# Fitting an antibody to a RelE/ParE family toxin

The target is a RelE/ParE family toxin of a type II toxin-antitoxin system, from Gammaproteobacteria; the sequence may be one domain of it.

Target sequence, numbered from its first residue: MSETERNVVWMGDSLSVLQSFPKPVRVDLGSDLRRLQIGEKPLDSKPIKTVGPGVRELRARDRNNQFRTMYVAKKGAEIVVLHCFIKKSRTTAKIDINTAKERLKAFDRH

Starting antibody, heavy and light variable chains, each numbered sequentially from its own first residue: VH: EVQLVESGGGLVQPDGSLRLSCAVSGYSEKDLRSINWIRQTPGKGLEWVASVLTGDIKSYNPSVKGRITISRDGSKNTFYLQMNSLRAEDTAVYYCAKGPNREIDIGMDVWGQGTLVTVSS VL: DIQLTQSPSSLSASVGDRVTITCRASKSVDILVVDLVNWYQQKPGRAPKLLIYAADDLASGVPSRFSGSGSGTDFTLTISSLQPEDFATYYCQQLYIGILTFGQGTKVEIK

Structure prediction before any mutation:
Amino acid sequence: MSETERNVVWMGDSLSVLQSFPKPVRVDLGSDLRRLQIGEKPLDSKPIKTVGPGVRELRARDRNNQFRTMYVAKKGAEIVVLHCFIKKSRTTAKIDINTAKERLKAFDRH
Amino acid sequence: EVQLVESGGGLVQPDGSLRLSCAVSGYSEKDLRSINWIRQTPGKGLEWVASVLTGDIKSYNPSVKGRITISRDGSKNTFYLQMNSLRAEDTAVYYCAKGPNREIDIGMDVWGQGTLVTVSS
Amino acid sequence: DIQLTQSPSSLSASVGDRVTITCRASKSVDILVVDLVNWYQQKPGRAPKLLIYAADDLASGVPSRFSGSGSGTDFTLTISSLQPEDFATYYCQQLYIGILTFGQGTKVEIK
Repeated sequence: MSETERNVVWMGDSLSVLQSFPKPVRVDLGSDLRRLQIGEKPLDSKPIKTVGPGVRELRARDRNNQFRTMYVAKKGAEIVVLHCFIKKSRTTAKIDINTAKERLKAFDRH
Repeated sequence: EVQLVESGGGLVQPDGSLRLSCAVSGYSEKDLRSINWIRQTPGKGLEWVASVLTGDIKSYNPSVKGRITISRDGSKNTFYLQMNSLRAEDTAVYYCAKGPNREIDIGMDVWGQGTLVTVSS
Repeated sequence: DIQLTQSPSSLSASVGDRVTITCRASKSVDILVVDLVNWYQQKPGRAPKLLIYAADDLASGVPSRFSGSGSGTDFTLTISSLQPEDFATYYCQQLYIGILTFGQGTKVEIK
């Protein structure tokens, strides 16, 4: 008996931004999104409470940069990718928090 | 340089048991992300048997699940494949192979020389 | 469960020929943003050697005459100008979240 895969919903430019990341980073983040789709735990994630309830970020890095994918798992069997970005400092920039917040609100209005 | 050496192959009767070893050298235990067991029968292709990833996450080919166990020795430089209830179809050359030094294994870049397991009555 | 089918099963070619081998997956093997299909070369009595990873990236030390392409369910290994050392068996392989599947192999022989 196989489990039903969750769909991924890409908000705003999140897919195109993720596609612009270096290939090893895309493999790391994409594999964790795939784990989420089949009900497995991602290898590297943290909660991001400032964006909203249930929001988490997947994390990856290369030699030069740290990369993030903010997402939320919704009851309708969906993984909603809110925002993908390069983290410029130890704390997440307000613009990235606000982008994810606005996309979460936009999704919830459907 | 990383090297993998398999050992423990040999002739075994049906329903017998055998333990294969994969000794890893030239690498610190912290840098290994995965060890994979791949087998190859004469005249046939490659078949995945089992893997162990960082954090002792283990996966098995459904065709061998319940009969085969992958494990790691306490020194963490040797990996084992315990094979029980062996059948003729388990006759193969068994390779161990590692993925690259990344969080996600995207290919097997180092392989051992293989060890032959023969199951015959 | 994913099945990988290679075409052709064998081929004969001359040094200098362009060789194309295909690999078809029974369902998509991507992880949303990259395809996790790898290619290996194996010579008799030797362990396989990684040539291409993630559909189209050359492994370290692999000559540039080797290339990979494809997406979704259809993948191709190309040798642009076959050399004497390229006569071998080639395998495609997918990695899908802890599950590894190999194609049945393609033997490349001297004509």

The structures and effects described here are computed by modelling the complex and scoring its interface, not measured, so whether any of these designs really binds is unknown.

## Light CDR-L1 and CDR-L3 facing the target's V27 and R35

Trial 1 makes one substitution in CDR-L1, light L36V. It scores above the starting design and becomes the incumbent. Light L36 lies against the target's V27, and the smaller V36 keeps that contact. Around it, heavy I57 now meets target L43 and light V34 reaches target R26, while heavy R102 lets go of target P24 and light I31 of target R34. A slimmer hydrophobic side chain evidently still suits V27, but these mixed shifts don't fully explain the gain.

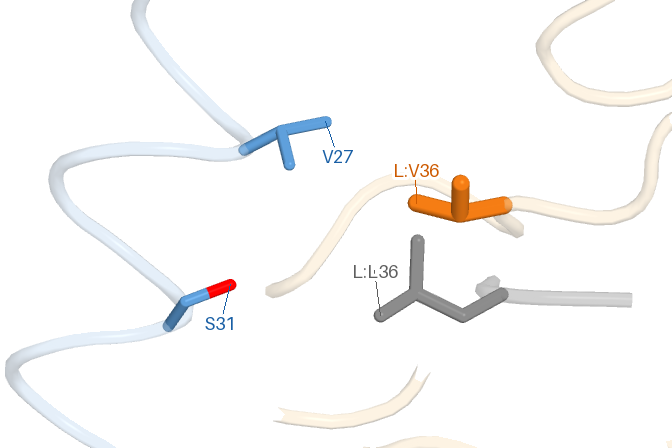
Light L36V beside target V27 and S31, with the old side chain in gray, the new one in orange and the target's residues in blue. In every panel, a dashed line is a polar contact in that particular model; the text goes by what most predictions agree on, which may be fewer bonds.

Trial 2 combines light K27Q/V33S in CDR-L1 with light Y96Q/G98E in CDR-L3. The set is predicted to be tolerated, level with the incumbent, and is not carried forward. Position 27 has no steady target contact before or after. S33 only grazes target Q19 and R26, where V33 had no steady partner. Q96 touches target R34 more weakly than Y96 did, while E98 forms a salt bridge with target R35. That new charge pair may offset the weaker contact at R34, though the four changes can't be separated.

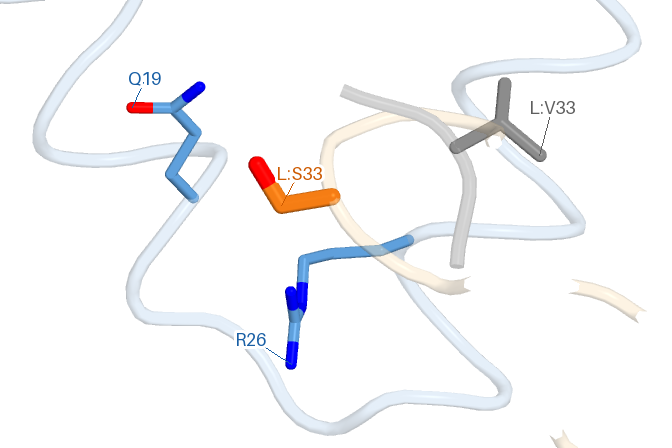
Light V33S near target Q19 and R26, with the old binder laid onto the new pose.

## Heavy CDR-H3 and CDR-H2 near the target's D28 and L43

Trial 3 tests heavy E103S in CDR-H3. Predicted affinity is essentially unchanged, so the incumbent stays. E103 rests against target P24; S103 gives that up and makes only a slight contact with target D28. Removing a negative charge from the neighborhood of acidic D28 may compensate for the contact lost at P24.

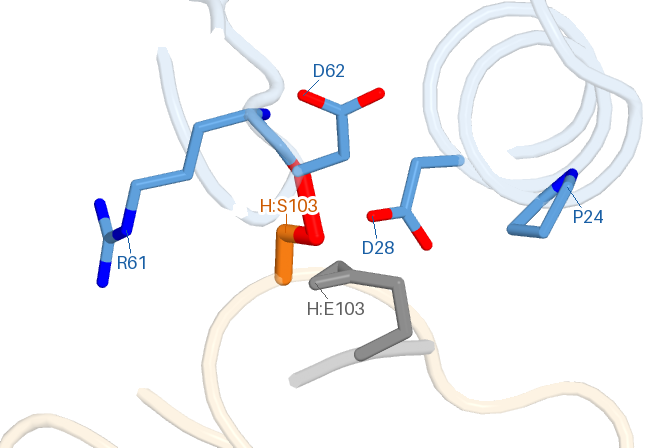
Heavy E103S with target P24, D28, R61 and D62.

Trial 4 reverses a charge in CDR-H2 with heavy D56R. The model finds it neither more nor less likely to bind, and the incumbent stands. Neither D56 nor R56 holds a steady contact with the target, so the new charge probably has little to act on.

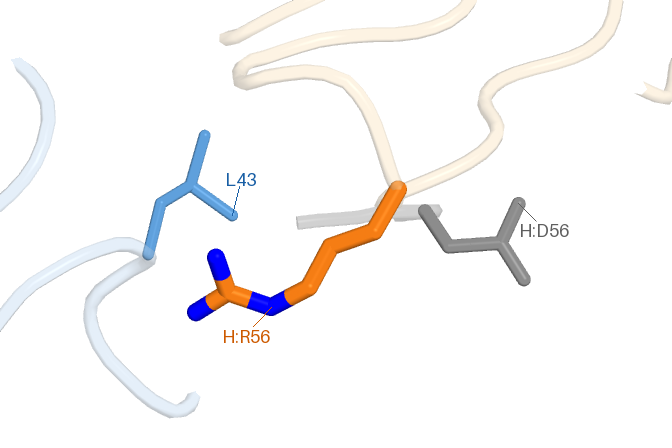
Heavy D56R with target L43.

## Both chains around the target's P24, V27 and K23

Trial 5 joins heavy I106P in CDR-H3 to light D30N/L32I/V34A in CDR-L1. The combination comes out behind the incumbent in the prediction and is dropped. Heavy I106 covers target P24 and V27, whereas P106 has no steady contact. Light D30 forms a salt bridge with target R34, which N30 lacks. I32 keeps target L33 but trades G30 for W10, and A34 keeps V27 but loses K23 and R26. Neutral asparagine cannot pair with R34 by charge, a plausible part of the loss, but no single substitution can be blamed.

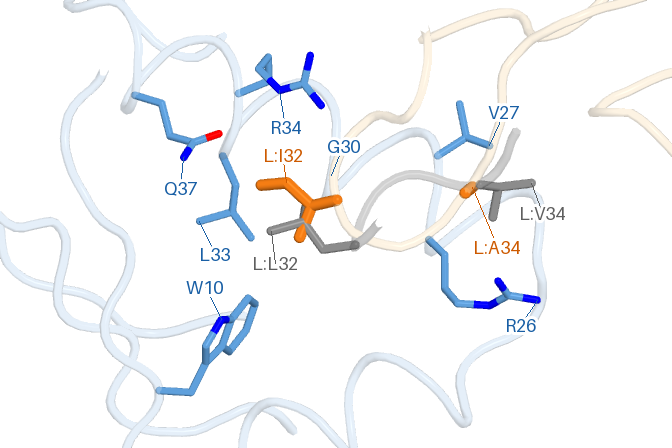
Light L32I and V34A with target W10, R26, V27, G30, L33, R34 and Q37.

Trial 6 joins heavy T54N in CDR-H2 and heavy E103S/I106A in CDR-H3 to light V34A in CDR-L1. Together they score above the incumbent, and all four are carried forward. N54 gains a side-chain hydrogen bond to the backbone of target L43, and S103 now hydrogen-bonds to target D28. A106 still meets P24 and V27, while A34 keeps only V27. Heavy D105 forms a backbone hydrogen bond to D28 but also brings its own negative charge close to that residue. The added polar contacts may outweigh the trimmed hydrophobic ones, though the credit belongs to the group.

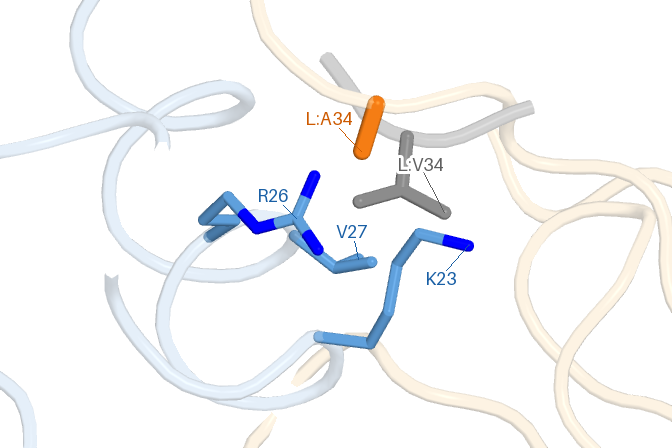
Light V34A with target K23, R26 and V27.

Trial 7 places heavy L53V in CDR-H2 alongside light V36I in CDR-L1, light D57S in CDR-L2 and light Y96P in CDR-L3. Predicted affinity decreases, and the incumbent is kept. V53 still touches target L43, and I36 meets V27 more fully than V36 does. However, S57 loses the salt bridge that D57 makes with target K23, and P96 loses both the contact and the hydrogen bond that Y96 makes with target R34. Those two losses are the likeliest cause, but the trial can't divide them.

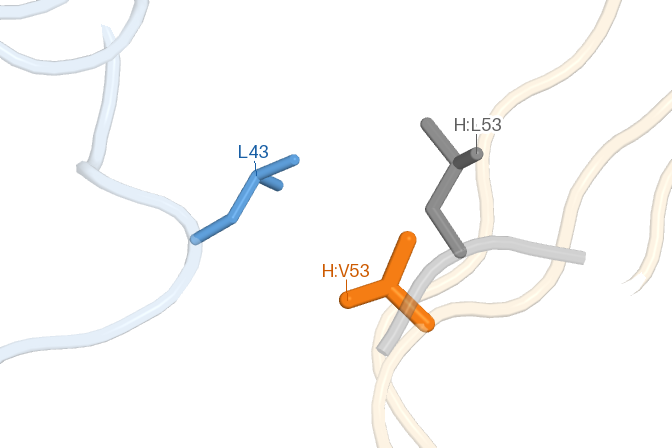
Heavy L53V with target L43.

## Heavy CDR-H3 and light CDR-L2 near D28 and K23

Trial 8 changes one CDR-H3 residue, heavy N101T. It is predicted to be badly damaging, far below the incumbent, which stays. N101 lightly touches target R61, D62 and R63; T101 instead hydrogen-bonds to target D28. Heavy R102 also turns to D28 and forms a salt bridge with target D32, while S103, I104 and D105 lose their hydrogen bonds to D28. The loop seems to settle differently, but contacts are traded as much as lost, and they don't account for so large a drop.

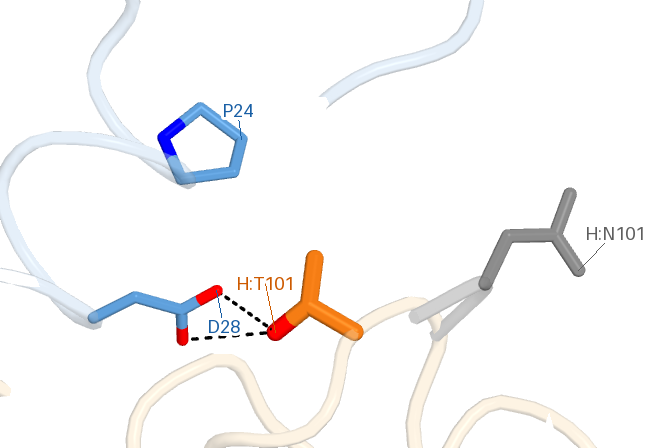
Heavy N101T with target P24 and D28, with the old binder laid onto the new pose.

Trial 9 lengthens an acid in CDR-L2 with light D57E. It is predicted to be tolerated, with no real change, and is not adopted. D57 touches target K23 and forms a salt bridge with it; E57 keeps the contact but not the salt bridge. Retaining a negative charge near the lysine may be why so little is lost.

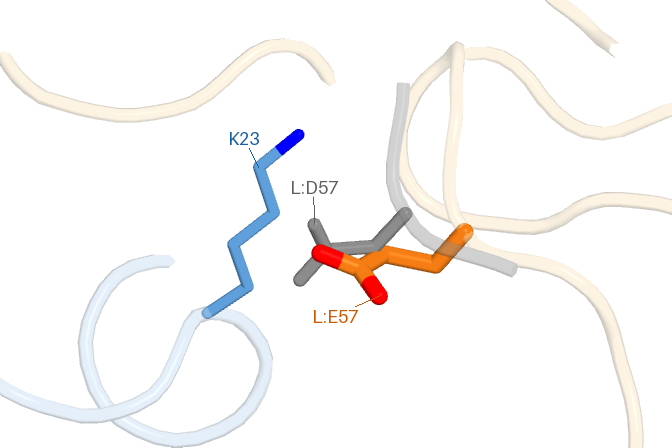
Light D57E with target K23.

Trial 10 replaces an acid in CDR-H3 with heavy D105S. It comes out far ahead in the prediction and becomes the incumbent. D105 makes a backbone hydrogen bond to target D28, yet its acidic side chain sits near that like-charged residue; it also contacts target S31 and forms a salt bridge with target R35. S105 keeps the backbone hydrogen bond and adds one from its side chain to D28. Light D30 also regains its salt bridge with target R34, though light D57 loses its own with K23. Relief of the repulsion at D28 probably outweighs the lost pairing with R35.

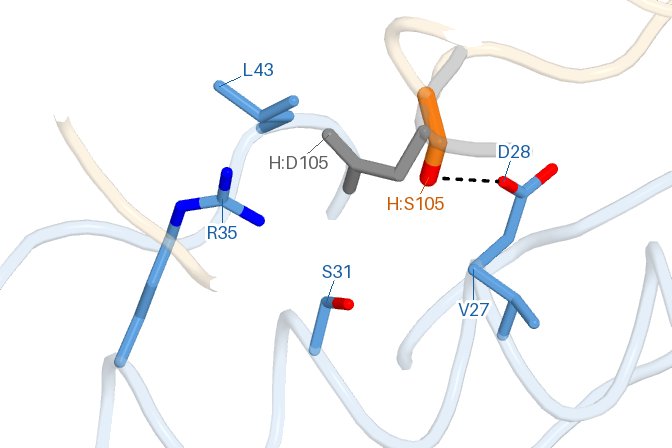
Heavy D105S with target V27, D28, S31, R35 and L43.

## Light CDR-L1 and CDR-L3 around the target's R34

Trial 11 combines heavy I57T in CDR-H2 and heavy R102Y in CDR-H3 with light L32G in CDR-L1 and light D57E in CDR-L2. The set is less likely to bind than the incumbent, by the model, and is dropped. T57 still meets target L43, Y102 keeps R61 and D62 and adds R63, and E57 stays on K23. G32, however, loses the contacts of L32 with target W10, L33 and R34, and light D30 loses its salt bridge with R34. Glycine has no side chain to fill the hydrophobic spot, a plausible cause that this trial doesn't isolate.

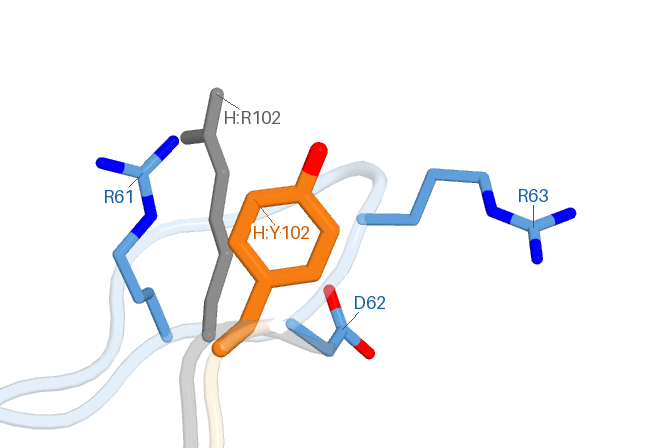
Heavy R102Y with target R61, D62 and R63.

Trial 12 puts an acid in CDR-L3 with light Y96E. It scores far below the incumbent, which remains. Y96 lies against target R34, and E96 forms a salt bridge with that arginine instead. Meanwhile light D30 loses both its salt bridge and its backbone hydrogen bond to R34. The new acid may simply compete with D30 for the same positive charge while giving up the aromatic contact.

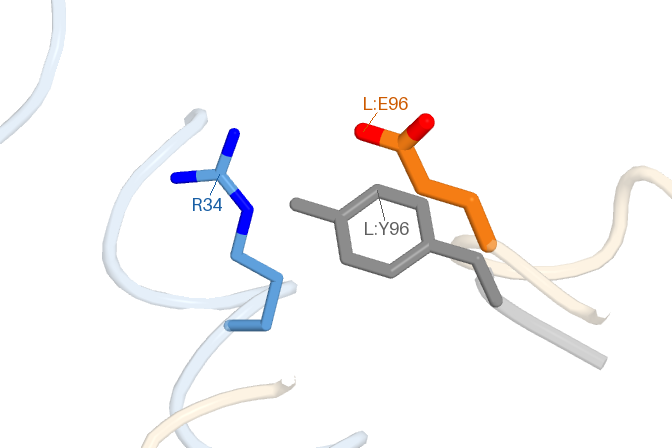
Light Y96E with target R34.

Trial 13 tests the neighboring CDR-L3 position with light L95R. This is predicted to be damaging, and the incumbent holds. L95 only skims target V27, and R95 finds no steady partner. Heavy S105 loses its side-chain hydrogen bond to target D28, and light Y53 its contact with V27. A long, charged side chain probably fits poorly beside hydrophobic V27.

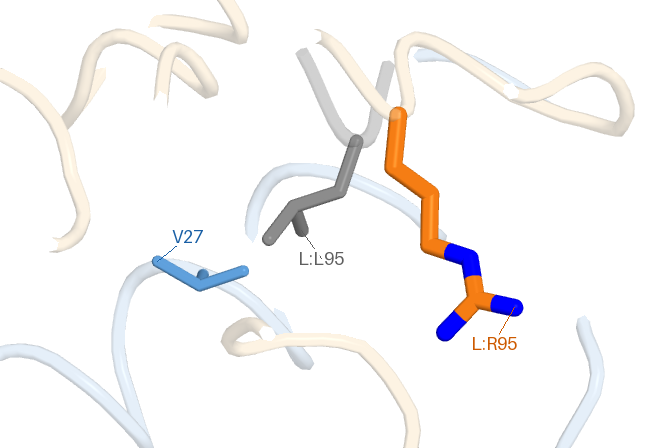
Light L95R with target V27.

Trial 14 exchanges one hydrophobic residue for its isomer in CDR-L1, light I31L. Predicted affinity falls sharply, and the incumbent is retained. Both I31 and L31 touch target V27, G30, S31 and R34. Elsewhere, heavy I104 loses target D28 and light L32 loses target W10. The different branching may disturb the fit, but the contacts at position 31 don't explain the size of the drop.

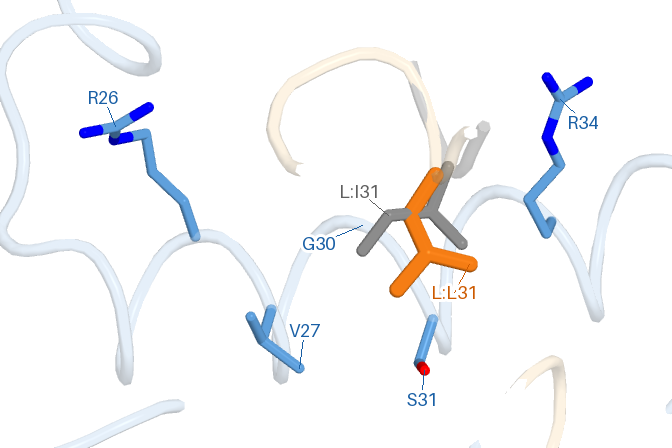
Light I31L with target R26, V27, G30, S31 and R34.

Trial 15 returns to CDR-L3 with light Y96R. It scores below the incumbent and is set aside. R96 replaces the contact of Y96 with a positive charge close to target R34, also positive. Light D30 again loses its salt bridge and backbone hydrogen bond to R34, and light I31 loses its contact there. Repulsion between the two arginines is the likely reason.

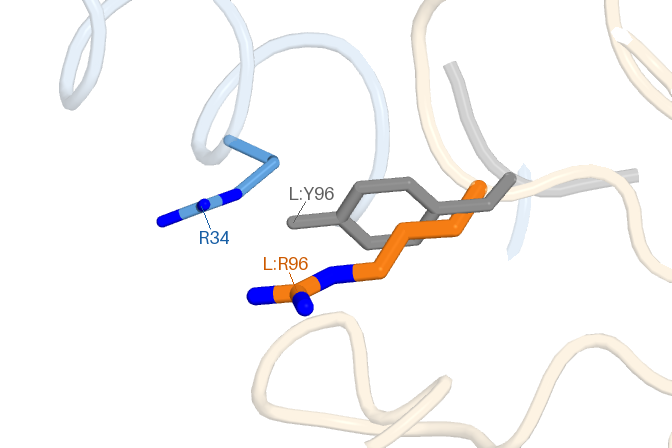
Light Y96R with target R34.

Trial 16 combines heavy R33L in CDR-H1 and heavy S103N in CDR-H3 with light L32H in CDR-L1 and light D56Y in CDR-L2. It falls far behind the incumbent in the prediction and is not adopted. In the incumbent, R33 sits near like-charged target R61, S103 hydrogen-bonds to D28, L32 covers W10, L33 and R34, and D56 forms a salt bridge with K23. The new complex is not placed reliably enough to read its contacts. Losing the acid at 56 may contribute, but the four changes can't be told apart.

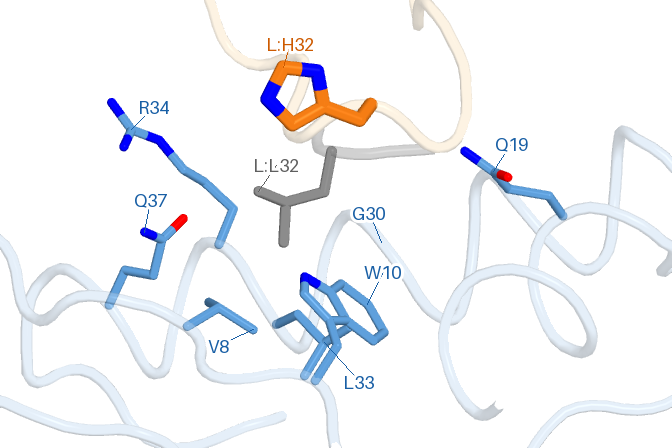
Light L32H with target V8, W10, Q19, G30, L33, R34 and Q37.

## The final design

The best design overall is the one from trial 10, carrying heavy T54N/E103S/D105S/I106A and light V34A/L36V. It is predicted to bind far better than the starting antibody.

Final heavy and light chains: VH: EVQLVESGGGLVQPDGSLRLSCAVSGYSEKDLRSINWIRQTPGKGLEWVASVLNGDIKSYNPSVKGRITISRDGSKNTFYLQMNSLRAEDTAVYYCAKGPNRSISAGMDVWGQGTLVTVSS VL: DIQLTQSPSSLSASVGDRVTITCRASKSVDILVADVVNWYQQKPGRAPKLLIYAADDLASGVPSRFSGSGSGTDFTLTISSLQPEDFATYYCQQLYIGILTFGQGTKVEIK

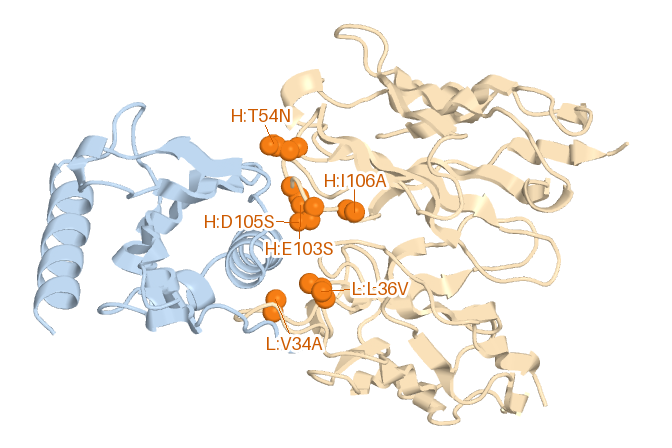
The whole final complex, with the target in pale blue, the binder in pale orange and the side chains that differ from the start as orange spheres.

## What this target wants from a binder

At target D28, the predictions favor small, neutral, polar residues in CDR-H3. Serine at heavy 105 has the clearest support, and an acid there is best avoided. Serine at heavy 103 is neutral alone and part of a favorable group. Heavy N101 is best left in place.

At target R34, they favor an aromatic residue at light 96, with the acid D30 nearby. Glutamate or arginine at 96 is damaging; glutamine passes only within a tolerated group. At target K23, acids at light 56 and 57 look useful, and glutamate can stand in at 57.

Along V27, L33 and W10, the light chain needs well-fitted hydrophobic residues: isoleucine rather than leucine at 31, valine rather than leucine at 36, and no arginine at 95. Leucine at 32 is the cautious choice, since its replacements appear only in groups that fall behind. At target L43, heavy L53 and I57 supply hydrophobic contact and N54 a hydrogen bond, although the benefit of N54 was never isolated.